The target, a bacterial CHRD domain-containing protein: MNDSRVLAIALAGLLPVLPACGDDNTGSNGGAAATSFTATLSGANEVPAVTTTATGNATLTVDGTQITYTVNVTNLTNPVLSHIHLAAAGVNGPVRLNLCGTDDTPACSNVGTGVLVTGTNGNTLGITFDELLAAMRSGGAYVNVHTNSPGCTQGEPGCNPGGEIRGQVVAQ

The starting design, a 67-residue minibinder: QLTKKEVYELIKKYIKELIKKYGYTMNDDQKYTFIQFMKVFAKRNGLDKKSRENFEKFFLEMIKKQQ

Computed backbone of the complex, before any changes:
């Protein structure tokens, strides 16, 4: 007999009707139920900031324990990797999900302007999927794109191994 | 076109430069990302899996020497 499951469902059904009560002022309240996310990527969001004309955006959708995503870029040279990292804006954090350039993801396309990658991944690194999702809902995750080429000059466009464009993940 | 030997030496030079700049301050996230870079560059330039593993070993040895 699974009466506790029925009771849990009923309690969960009541939570969506309590708007913003107990929210802090960060604007992440709707994120508790969110399954769709965006990020706007720029060099100004990097830490330290990167001077570049490159920009990008990401759209991410959660389905079960998988994230399906598209990252688009403009004026980006030599992309090598893209990730979801966990940290607040202005703080650098660890890689928690690969998006492109690794064995478990598609290659990052070197198109300059266009689709960097479309993919699906749920193989989180060092945390559970639920922990990643909670960070995405709370504003504690960011998407970035790393650029590099052997022999390039560090800090120039196309030579930012620490990341060239970055944006916090925002619940929709 | 760069030969495989030229690619190998270029990646080793890049490893040395990165470790010189960041070696003793490099945290685990930076190490992970750098290892990913070496593997991508090696694969794109036709180097096999063993060469990619050798770069990881070389990187970790160079980091240890800086410690």
């Amino acid at each position: 007999m699974n009466d506790s499951r029925v009771l849990a469902i009923a309690l969960a059904g009541l939570l969506p009707v309590l708007p913003a009560c107990g929210d802090d002022n960060t604007g992440s309240n709707g994120g508790a139920a969110a399954t769709s996310f965006t990020a706007t990527l720029s060099g100004a969001n990097e830490v330290p900031a990167v001077t570049t004309t490159a920009t990008g955006n990401a759209t991410l959708t959660v389905d079960g324990t998988q994230i399906t995503y598209t990252v688009n870029v403009t004026n980006l040279t030599n992309p090598v990797l893209s990730h979801i990292h966990l940290a607040a804006a202005g703080v650098n954090g660890p890689v928690r999900l690969n998006l492109c350039g690794t064995d478990d993801t598609p290659a990052c396309s070197n198109v300059g302007t266009g689709v960097l990658v479309t993919g699906t991944n749920g193989n989180t690194l060092g945390i559970t999927f639920d922990e990643l999702l909670a960070a995405m809902r709370s504003g504690g995750a960011y998407v970035n794109v790393h650029t590099n080429s052997p022999g390039c000059t560090q800090g120039e466009p196309g030579c930012n191994p620490g990341g060239e464009i970055r944006g916090q993940v925002v619940a929709q | 076109q760069l030969t495989k030997k030229e690619v190998y030496e270029l990646i080793k030079k890049y490893i040395k430069e990165l470790i010189k700049k960041y070696g003793y301050t490099m945290n685990d996230d930076q190490k992970y990302t750098f290892i990913q870079f070496m593997k991508v560059f090696a694969k794109r330039n036709g180097l096999d899996k063993k060469s990619r593993e050798n770069f990881e070993k070389f990187f970790l040895e160079m980091i240890k020497k800086q410690q």

The site spans target strands bearing Val80, Leu81, His83, Asn98 and His146, together with neighbouring loops. Binder helix 2 supplies most of the starting interface through Asp29, Tyr32, Gln36, Phe37, Val40, Phe41 and Arg44, while helix 1 contributes Leu10 and Tyr14. Below, residues belong to the binder unless assigned to the target. All structures and outcomes are computed rather than measured.

## Design 1

In the model, p.Lys21His/p.Asp29Glu/p.Gln36Met/p.Lys43Pro appears highly detrimental to binding. The variant cannot be placed reliably. Methionine cannot reproduce the hydrogen bonds from Gln36 to target His83 and Asn98, and proline may distort helix 2, but neither effect is isolated. The starting design remains the running best.

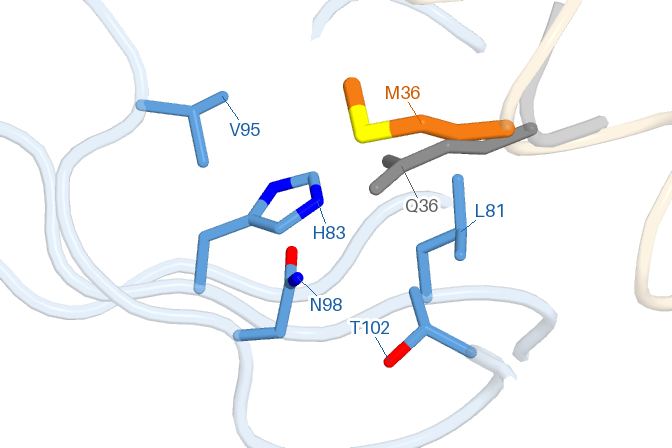
p.Gln36Met, laid onto the earlier pose, near target Leu81, His83 and Asn98, with the old side chain gray, the new one orange and target residues blue. In every panel, a dashed line is a polar contact in that particular model; the description keeps to bonds found in a majority of the models.

## Design 2

If p.Asp29Phe/p.Gln36Tyr/p.Phe37Tyr/p.Val40Trp is introduced, the target is predicted to find the binder a far looser partner. All four mutations enlarge interface residues on helix 2, including Val40, which rests against target Val80 and Gly101. Crowding is plausible, although no dependable pose confirms it.

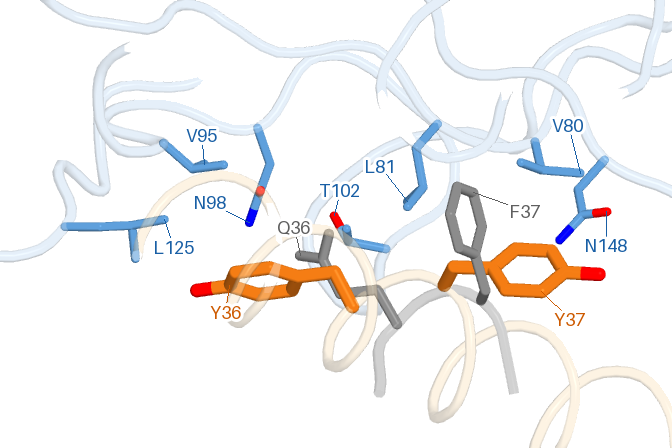
p.Gln36Tyr/p.Phe37Tyr beside target Val80, Leu81, Asn98 and Asn148.

## Design 3

For p.Leu10Lys/p.Tyr14Phe/p.Tyr22Leu/p.Phe41Thr, the model expects binding to fall. Originally, Leu10 and Phe41 cover target Pro150, and Tyr14 hydrogen-bonds to target Asn148. The new arrangement is uncertain, but removing the ring at 41 and the hydroxyl at 14 may loosen the hold on this loop.

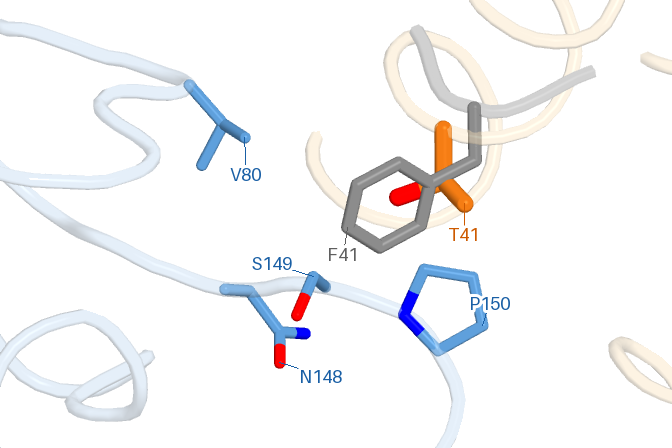
p.Phe41Thr with target Val80, Asn148, Ser149 and Pro150.

## Design 4

The predicted direction of binding for p.Leu10Asp/p.Leu18Lys/p.Asp29Glu/p.Arg44Val is steeply downward. No convincing complex emerges. Valine cannot replace the hydrogen bond from Arg44 to the backbone of target Pro79, and exchanging two leucines for charged residues may upset the packing of helix 1.

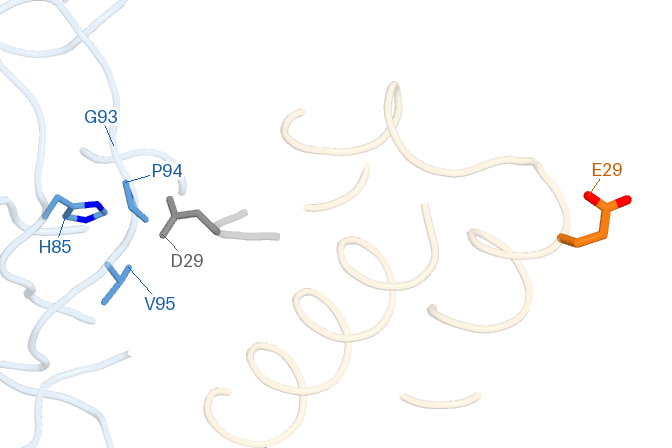
p.Asp29Glu, superimposed on the earlier pose, near target His85, Gly93, Pro94 and Val95.

## Design 5

The computed effect of p.Leu10Met/p.Tyr14Asp/p.Leu18Ala/p.Tyr32Trp is to lower affinity greatly. Tyr32 lies against target Val95 and Leu125 and hydrogen-bonds to target Asn98. The larger tryptophan may not manage both roles, but the variant's placement is unresolved, and the helix 1 mutations could matter as much.

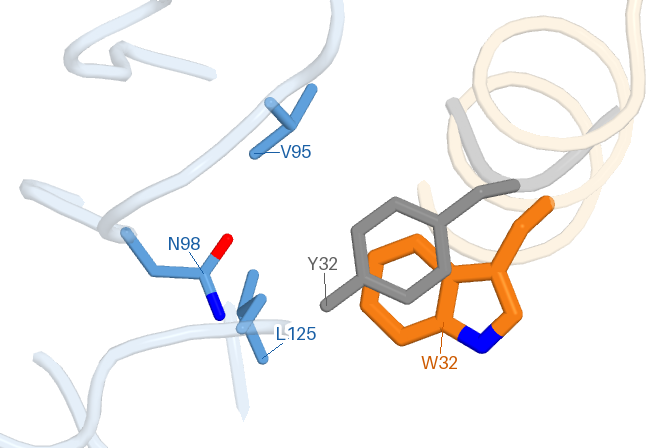
p.Tyr32Trp, laid onto the earlier pose, with target Val95, Asn98 and Leu125.

## Design 6

With p.Leu10Thr/p.Gln36Ile/p.Phe41Ala, the binder is expected to bind much less tightly. Both side chains covering target Pro150 shrink, and position 36 loses its amide. Reduced coverage of the loop is a reasonable explanation, though there is no trustworthy pose to check it against.

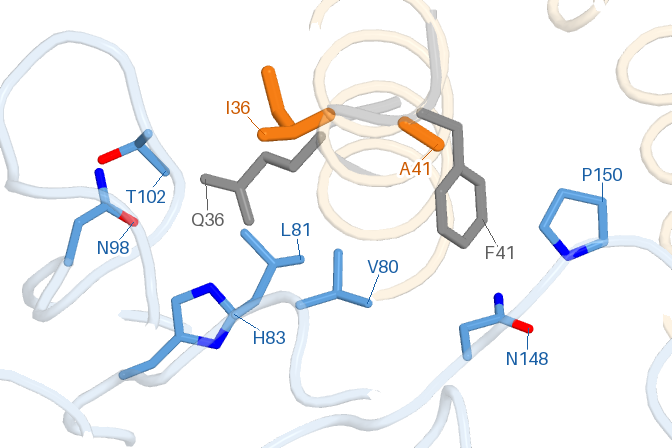
p.Gln36Ile/p.Phe41Ala, overlaid on the earlier pose, near target Leu81, Asn98, Asn148 and Pro150.

## Design 7

The set p.Tyr14Leu/p.Thr33Ser/p.Phe41Lys appears very detrimental to predicted binding. Thr33, which only grazes the target, loses a methyl group, and lysine brings a charge to where Phe41 meets target Val80 and Pro150. That nonpolar surface probably suits lysine poorly, although the binding geometry is undetermined.

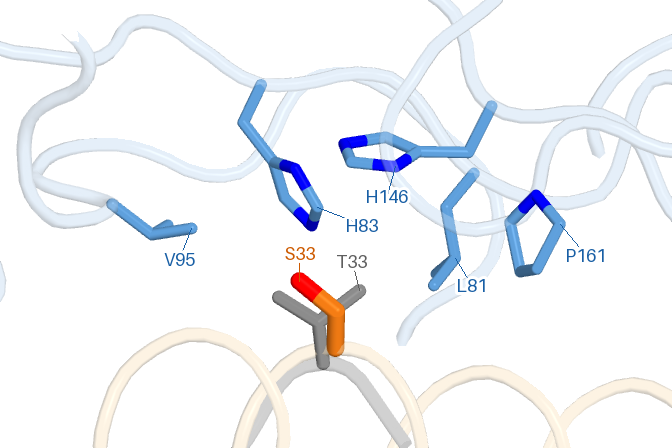
p.Thr33Ser among target Leu81, His83, Val95, His146 and Pro161.

## Design 8

Engineering in p.Tyr14Trp/p.Phe37Ile/p.Phe41Ala is predicted to give the target a looser partner. Helix 2 gives up both phenyl rings that contact target Val80 and Asn148. Without a reliable complex, their contributions cannot be separated from that of the bulkier residue at 14. The starting design is still the running best.

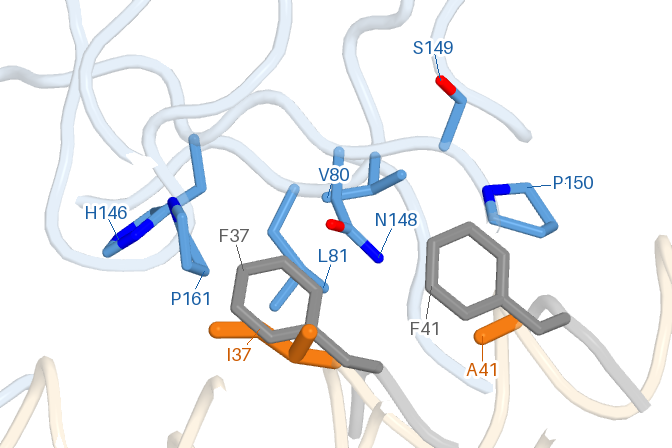
p.Phe37Ile/p.Phe41Ala with target Val80, Leu81, Asn148, Pro150 and Pro161.

## Design 9

For p.Thr33Ile, predicted binding moves upward, and the design becomes the running best. Threonine sits loosely by target Leu81, His83, Val95, His146 and Pro161, whereas isoleucine settles against target Val95. The larger, nonpolar side chain probably fills this space better. The binder also shifts, separating Leu10 from target Pro150 and Phe41 from target Ser149.

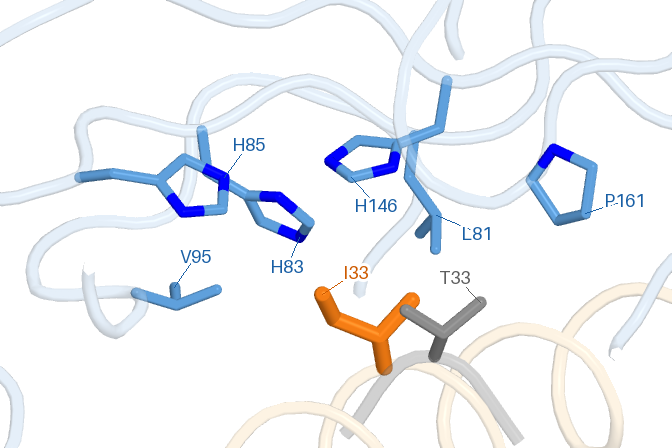
p.Thr33Ile, with the old binder laid onto the new pose, near target Leu81, His83, Val95 and His146.

## Design 10

Adding p.Phe37Ile/p.Met38Leu raises computed affinity, and both mutations are carried forward. Ile37 keeps the contacts with target Val80, Leu81 and Pro161 but leaves target Asn148; neither residue at 38 steadily engages the target. The binder repositions so that Leu10 again meets target Pro150 and Tyr14 hydrogen-bonds to target Asn148, suggesting better seating of helix 1. Ile37 also occurs in design 8, so its context evidently matters.

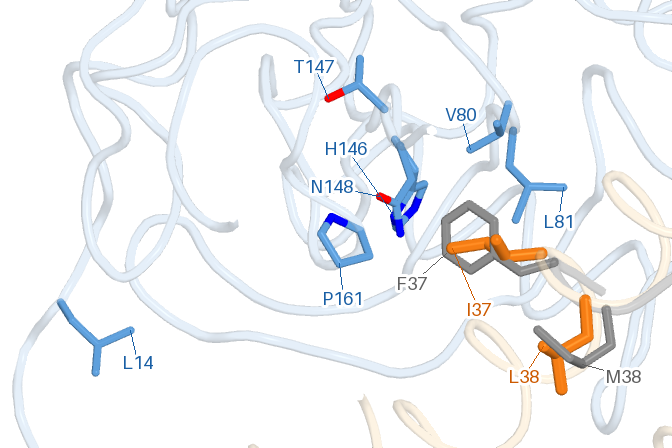
p.Phe37Ile/p.Met38Leu beside target Val80, Leu81, Asn148 and Pro161.

## Design 11

For p.Lys13Ser/p.Thr25Ser/p.Ile37Leu/p.Lys49Pro, the model expects binding to fall sharply. Leu37 loses target Val80, and in the altered pose Leu10 and Tyr14 release target Pro150 and Asn148. Lys39 gains a salt bridge to target Asp103, and Met62 reaches target Pro161, without compensating. Leucine's different branching or the proline in helix 3 may be responsible.

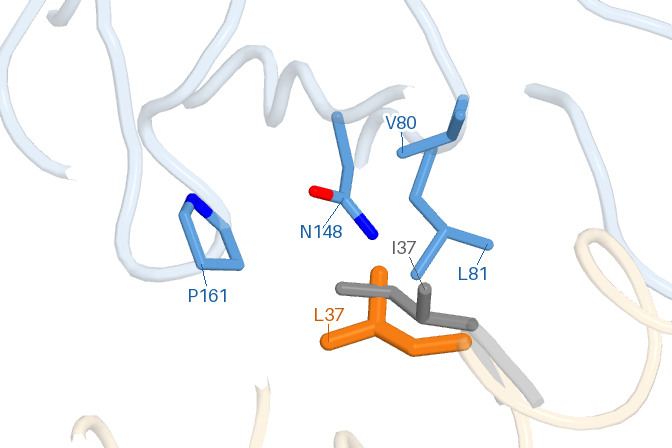
p.Ile37Leu with target Val80, Leu81, Asn148 and Pro161.

## Design 12

With p.Phe34Ala/p.Phe58Ile, the binder is expected to bind about as tightly, and design 10 remains the running best. Alanine gives up the contact of Phe34 with target Pro161, but Lys21 takes it up, perhaps offsetting the loss. Leu10 and Tyr14 lose packing against the target, while position 58 in helix 3 stays outside the interface.

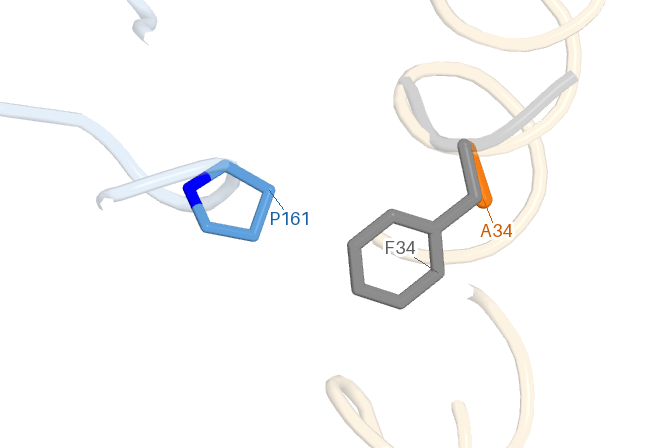
p.Phe34Ala next to target Pro161.

## Design 13

In the model, p.Lys21Tyr/p.Asp29Asn/p.Gln36Asn appears beneficial to binding, giving a new running best. Tyr21 retains target Gln154 and adds target Gly155, while Asn29 restores a hydrogen bond to the backbone of target Val95 that Asp29 no longer makes. Tyr22 now lies on target Pro161 and Gly162 and bonds to the latter's backbone. The shorter Asn36 still touches target Leu81 and Thr102 but forfeits the hydrogen bonds to target His83 and Asn98, which therefore seem dispensable here.

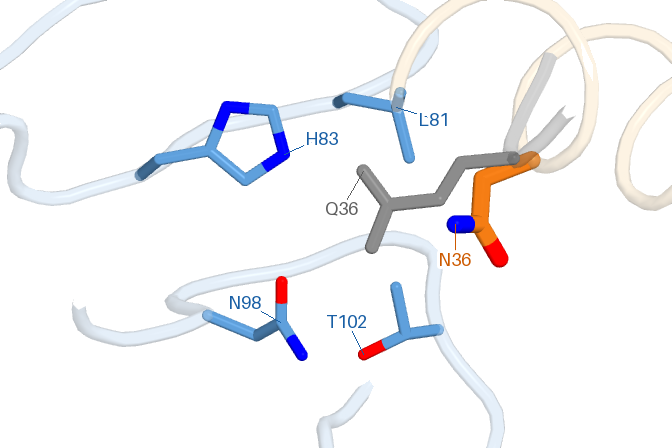
p.Gln36Asn with target Leu81, His83, Asn98 and Thr102.

## Design 14

If p.Val7Ile/p.Tyr14Leu/p.Phe41His is introduced, the target is predicted to gain a tighter partner, and the set is kept. Positions 14 and 41 seem to trade roles: Leu14 gives up the hydrogen bond to target Asn148 and covers target Pro150, while His41 supplies that bond and keeps a ring against the proline. Glu17 and Asn29 gain bonds to the backbones of target Gly151 and Gly93, respectively, and Lys43 pairs with target Asp103. Ile7 makes no lasting contact.

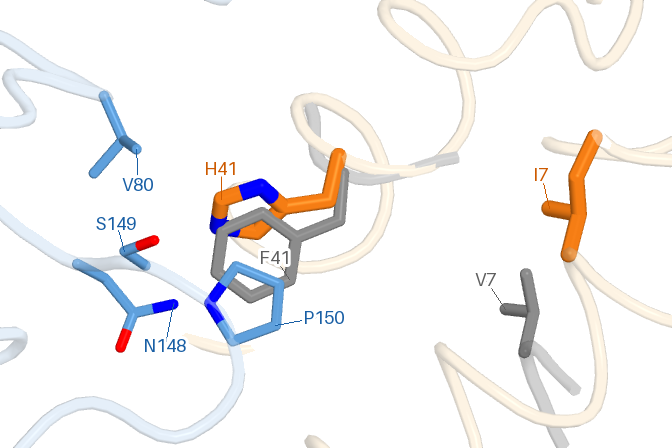
p.Phe41His/p.Val7Ile with target Val80, Asn148, Ser149 and Pro150.

## Design 15

The predicted direction of binding for p.Tyr22Phe/p.Phe34Ala/p.Leu38Ile/p.Gln66Asn is upward, and this becomes the running best. Phe22 lacks the hydroxyl that bonds to the backbone of target Gly162, but Tyr21 takes over that bond, and both rings rest on target Pro161 and Gly162. Removing Phe34 from that proline may make room for them. Positions 38 and 66 stay off the target, and the links to target Gly93 and Asp103 disappear.

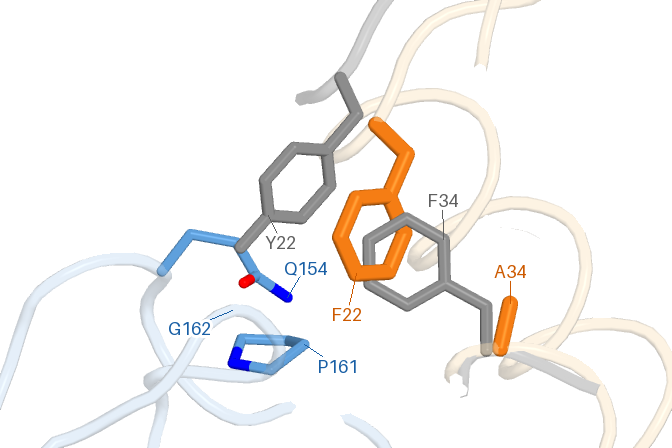
p.Tyr22Phe/p.Phe34Ala near target Gln154, Pro161 and Gly162.

## Design 16

The single mutation p.Ile37Met keeps computed affinity essentially unchanged and is not retained. Methionine contacts target Val80, Leu81, Asn148 and Pro161, just as isoleucine now does. This largely nonpolar patch apparently accepts either shape.

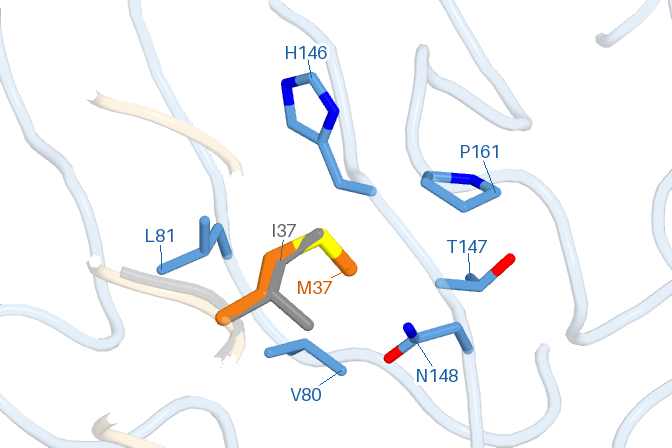
p.Ile37Met among target Val80, Leu81, Asn148 and Pro161.

## Design 17

The set p.Tyr8Lys/p.Lys50Glu/p.Ser51Glu appears inconsequential for predicted binding and is not carried forward. Position 8 in helix 1 and positions 50 and 51 in helix 3 have no persistent target contact before or after, which probably explains why the charge changes are tolerated.

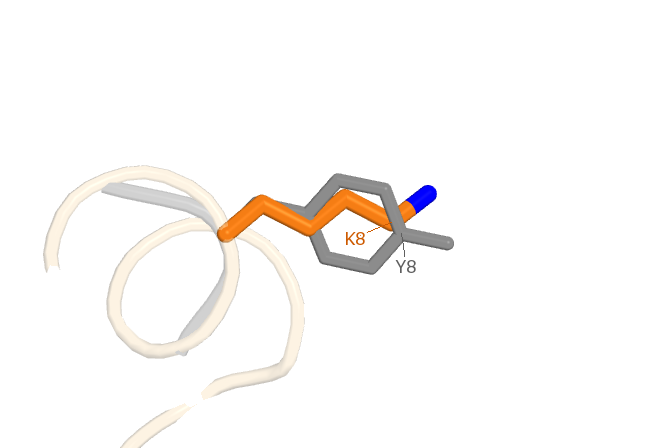
p.Tyr8Lys, with no target residue close enough to be drawn.

## Design 18

With p.Leu14Asn/p.Asn36Phe, the binder is expected to bind roughly as tightly, so the running best stands. Phe36 meets target Leu81 and Thr102 as asparagine does. Asn14 stays on target Pro150 and adds a hydrogen bond to target Asn148, but His41 loses its bond to that residue's backbone, so the changes may cancel.

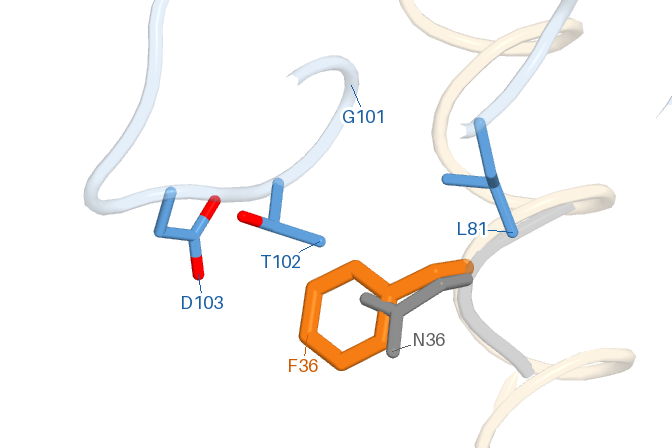
p.Asn36Phe beside target Leu81, Gly101, Thr102 and Asp103.

## Design 19

In the model, p.Leu14Tyr/p.Tyr21Lys/p.Arg44Lys appears detrimental to binding. Lys21 gains hydrogen bonds to target Asn148 and, through its own backbone, target Gln154, but loses target Gly162. Lys44 only brushes target Pro79, whose backbone arginine bonds to. Tyr14 keeps target Pro150 while Leu10 leaves it. These losses seem to outweigh the gains, which include a salt bridge from Arg52 to target Asp103.

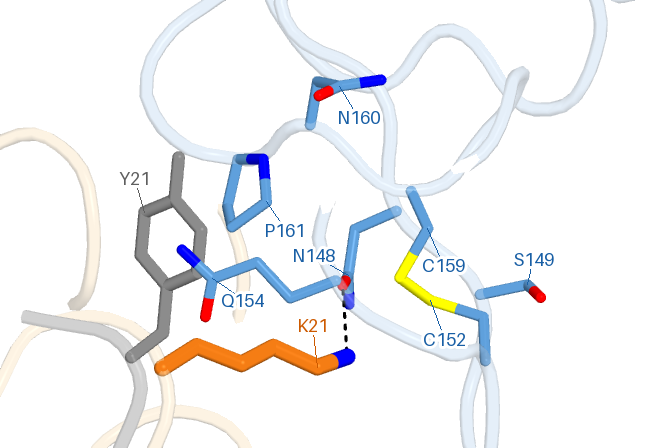
p.Tyr21Lys near target Asn148, Gln154 and Pro161.

## The final design

Design 15 is the best overall, with predicted binding far better than that of the starting design.

Its sequence: QLTKKEIYELIKKLIKELIKYFGYTMNDNQKYIAINIIKVHAKRNGLDKKSRENFEKFFLEMIKKNQ

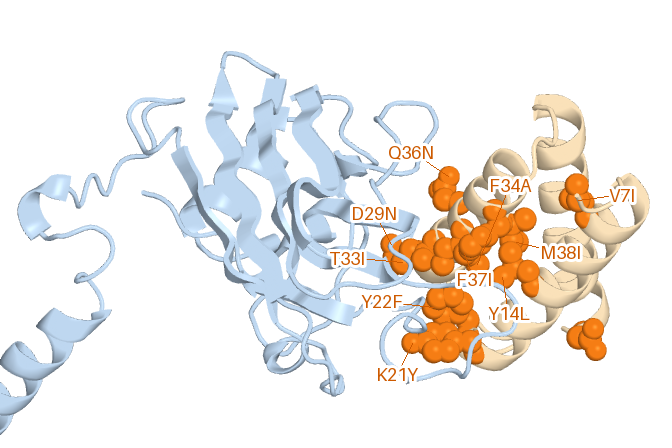
The whole final complex, with the target pale blue, the binder pale orange and side chains that differ from the start as orange spheres.

The predictions favor nonpolar side chains along the middle of helix 2: Ile33 on target Val95 and His146, isoleucine or methionine at 37 on target Val80, Leu81 and Pro161, and Val40 on target Val80 and Gly101. Only the gain from Ile33 is isolated by a single mutation. Position 36 can accommodate asparagine or phenylalanine. Hydrogen bonds surround this centre, from Asn29 to the backbone of target Val95, Tyr32 to target Asn98, His41 to target Asn148 and Arg44 to the backbone of target Pro79.

On helix 1, the predictions favor covering the target's loop prolines. Leu10 and Leu14 meet target Pro150, with Glu17 bonded to the adjacent backbone, while Leu18, Tyr21 and Phe22 gather around target Pro161 and Tyr21 bonds to the backbone of target Gly162.

Changes to avoid are inferred only from combined mutations: prolines in the helices, charges at 10 or 18, a small or charged residue at 41, replacement of Arg44, and several larger aromatics on helix 2 at once. Salt bridges to target Asp103 do not track with better predicted binding, whereas close nonpolar packing bordered by hydrogen bonds generally does.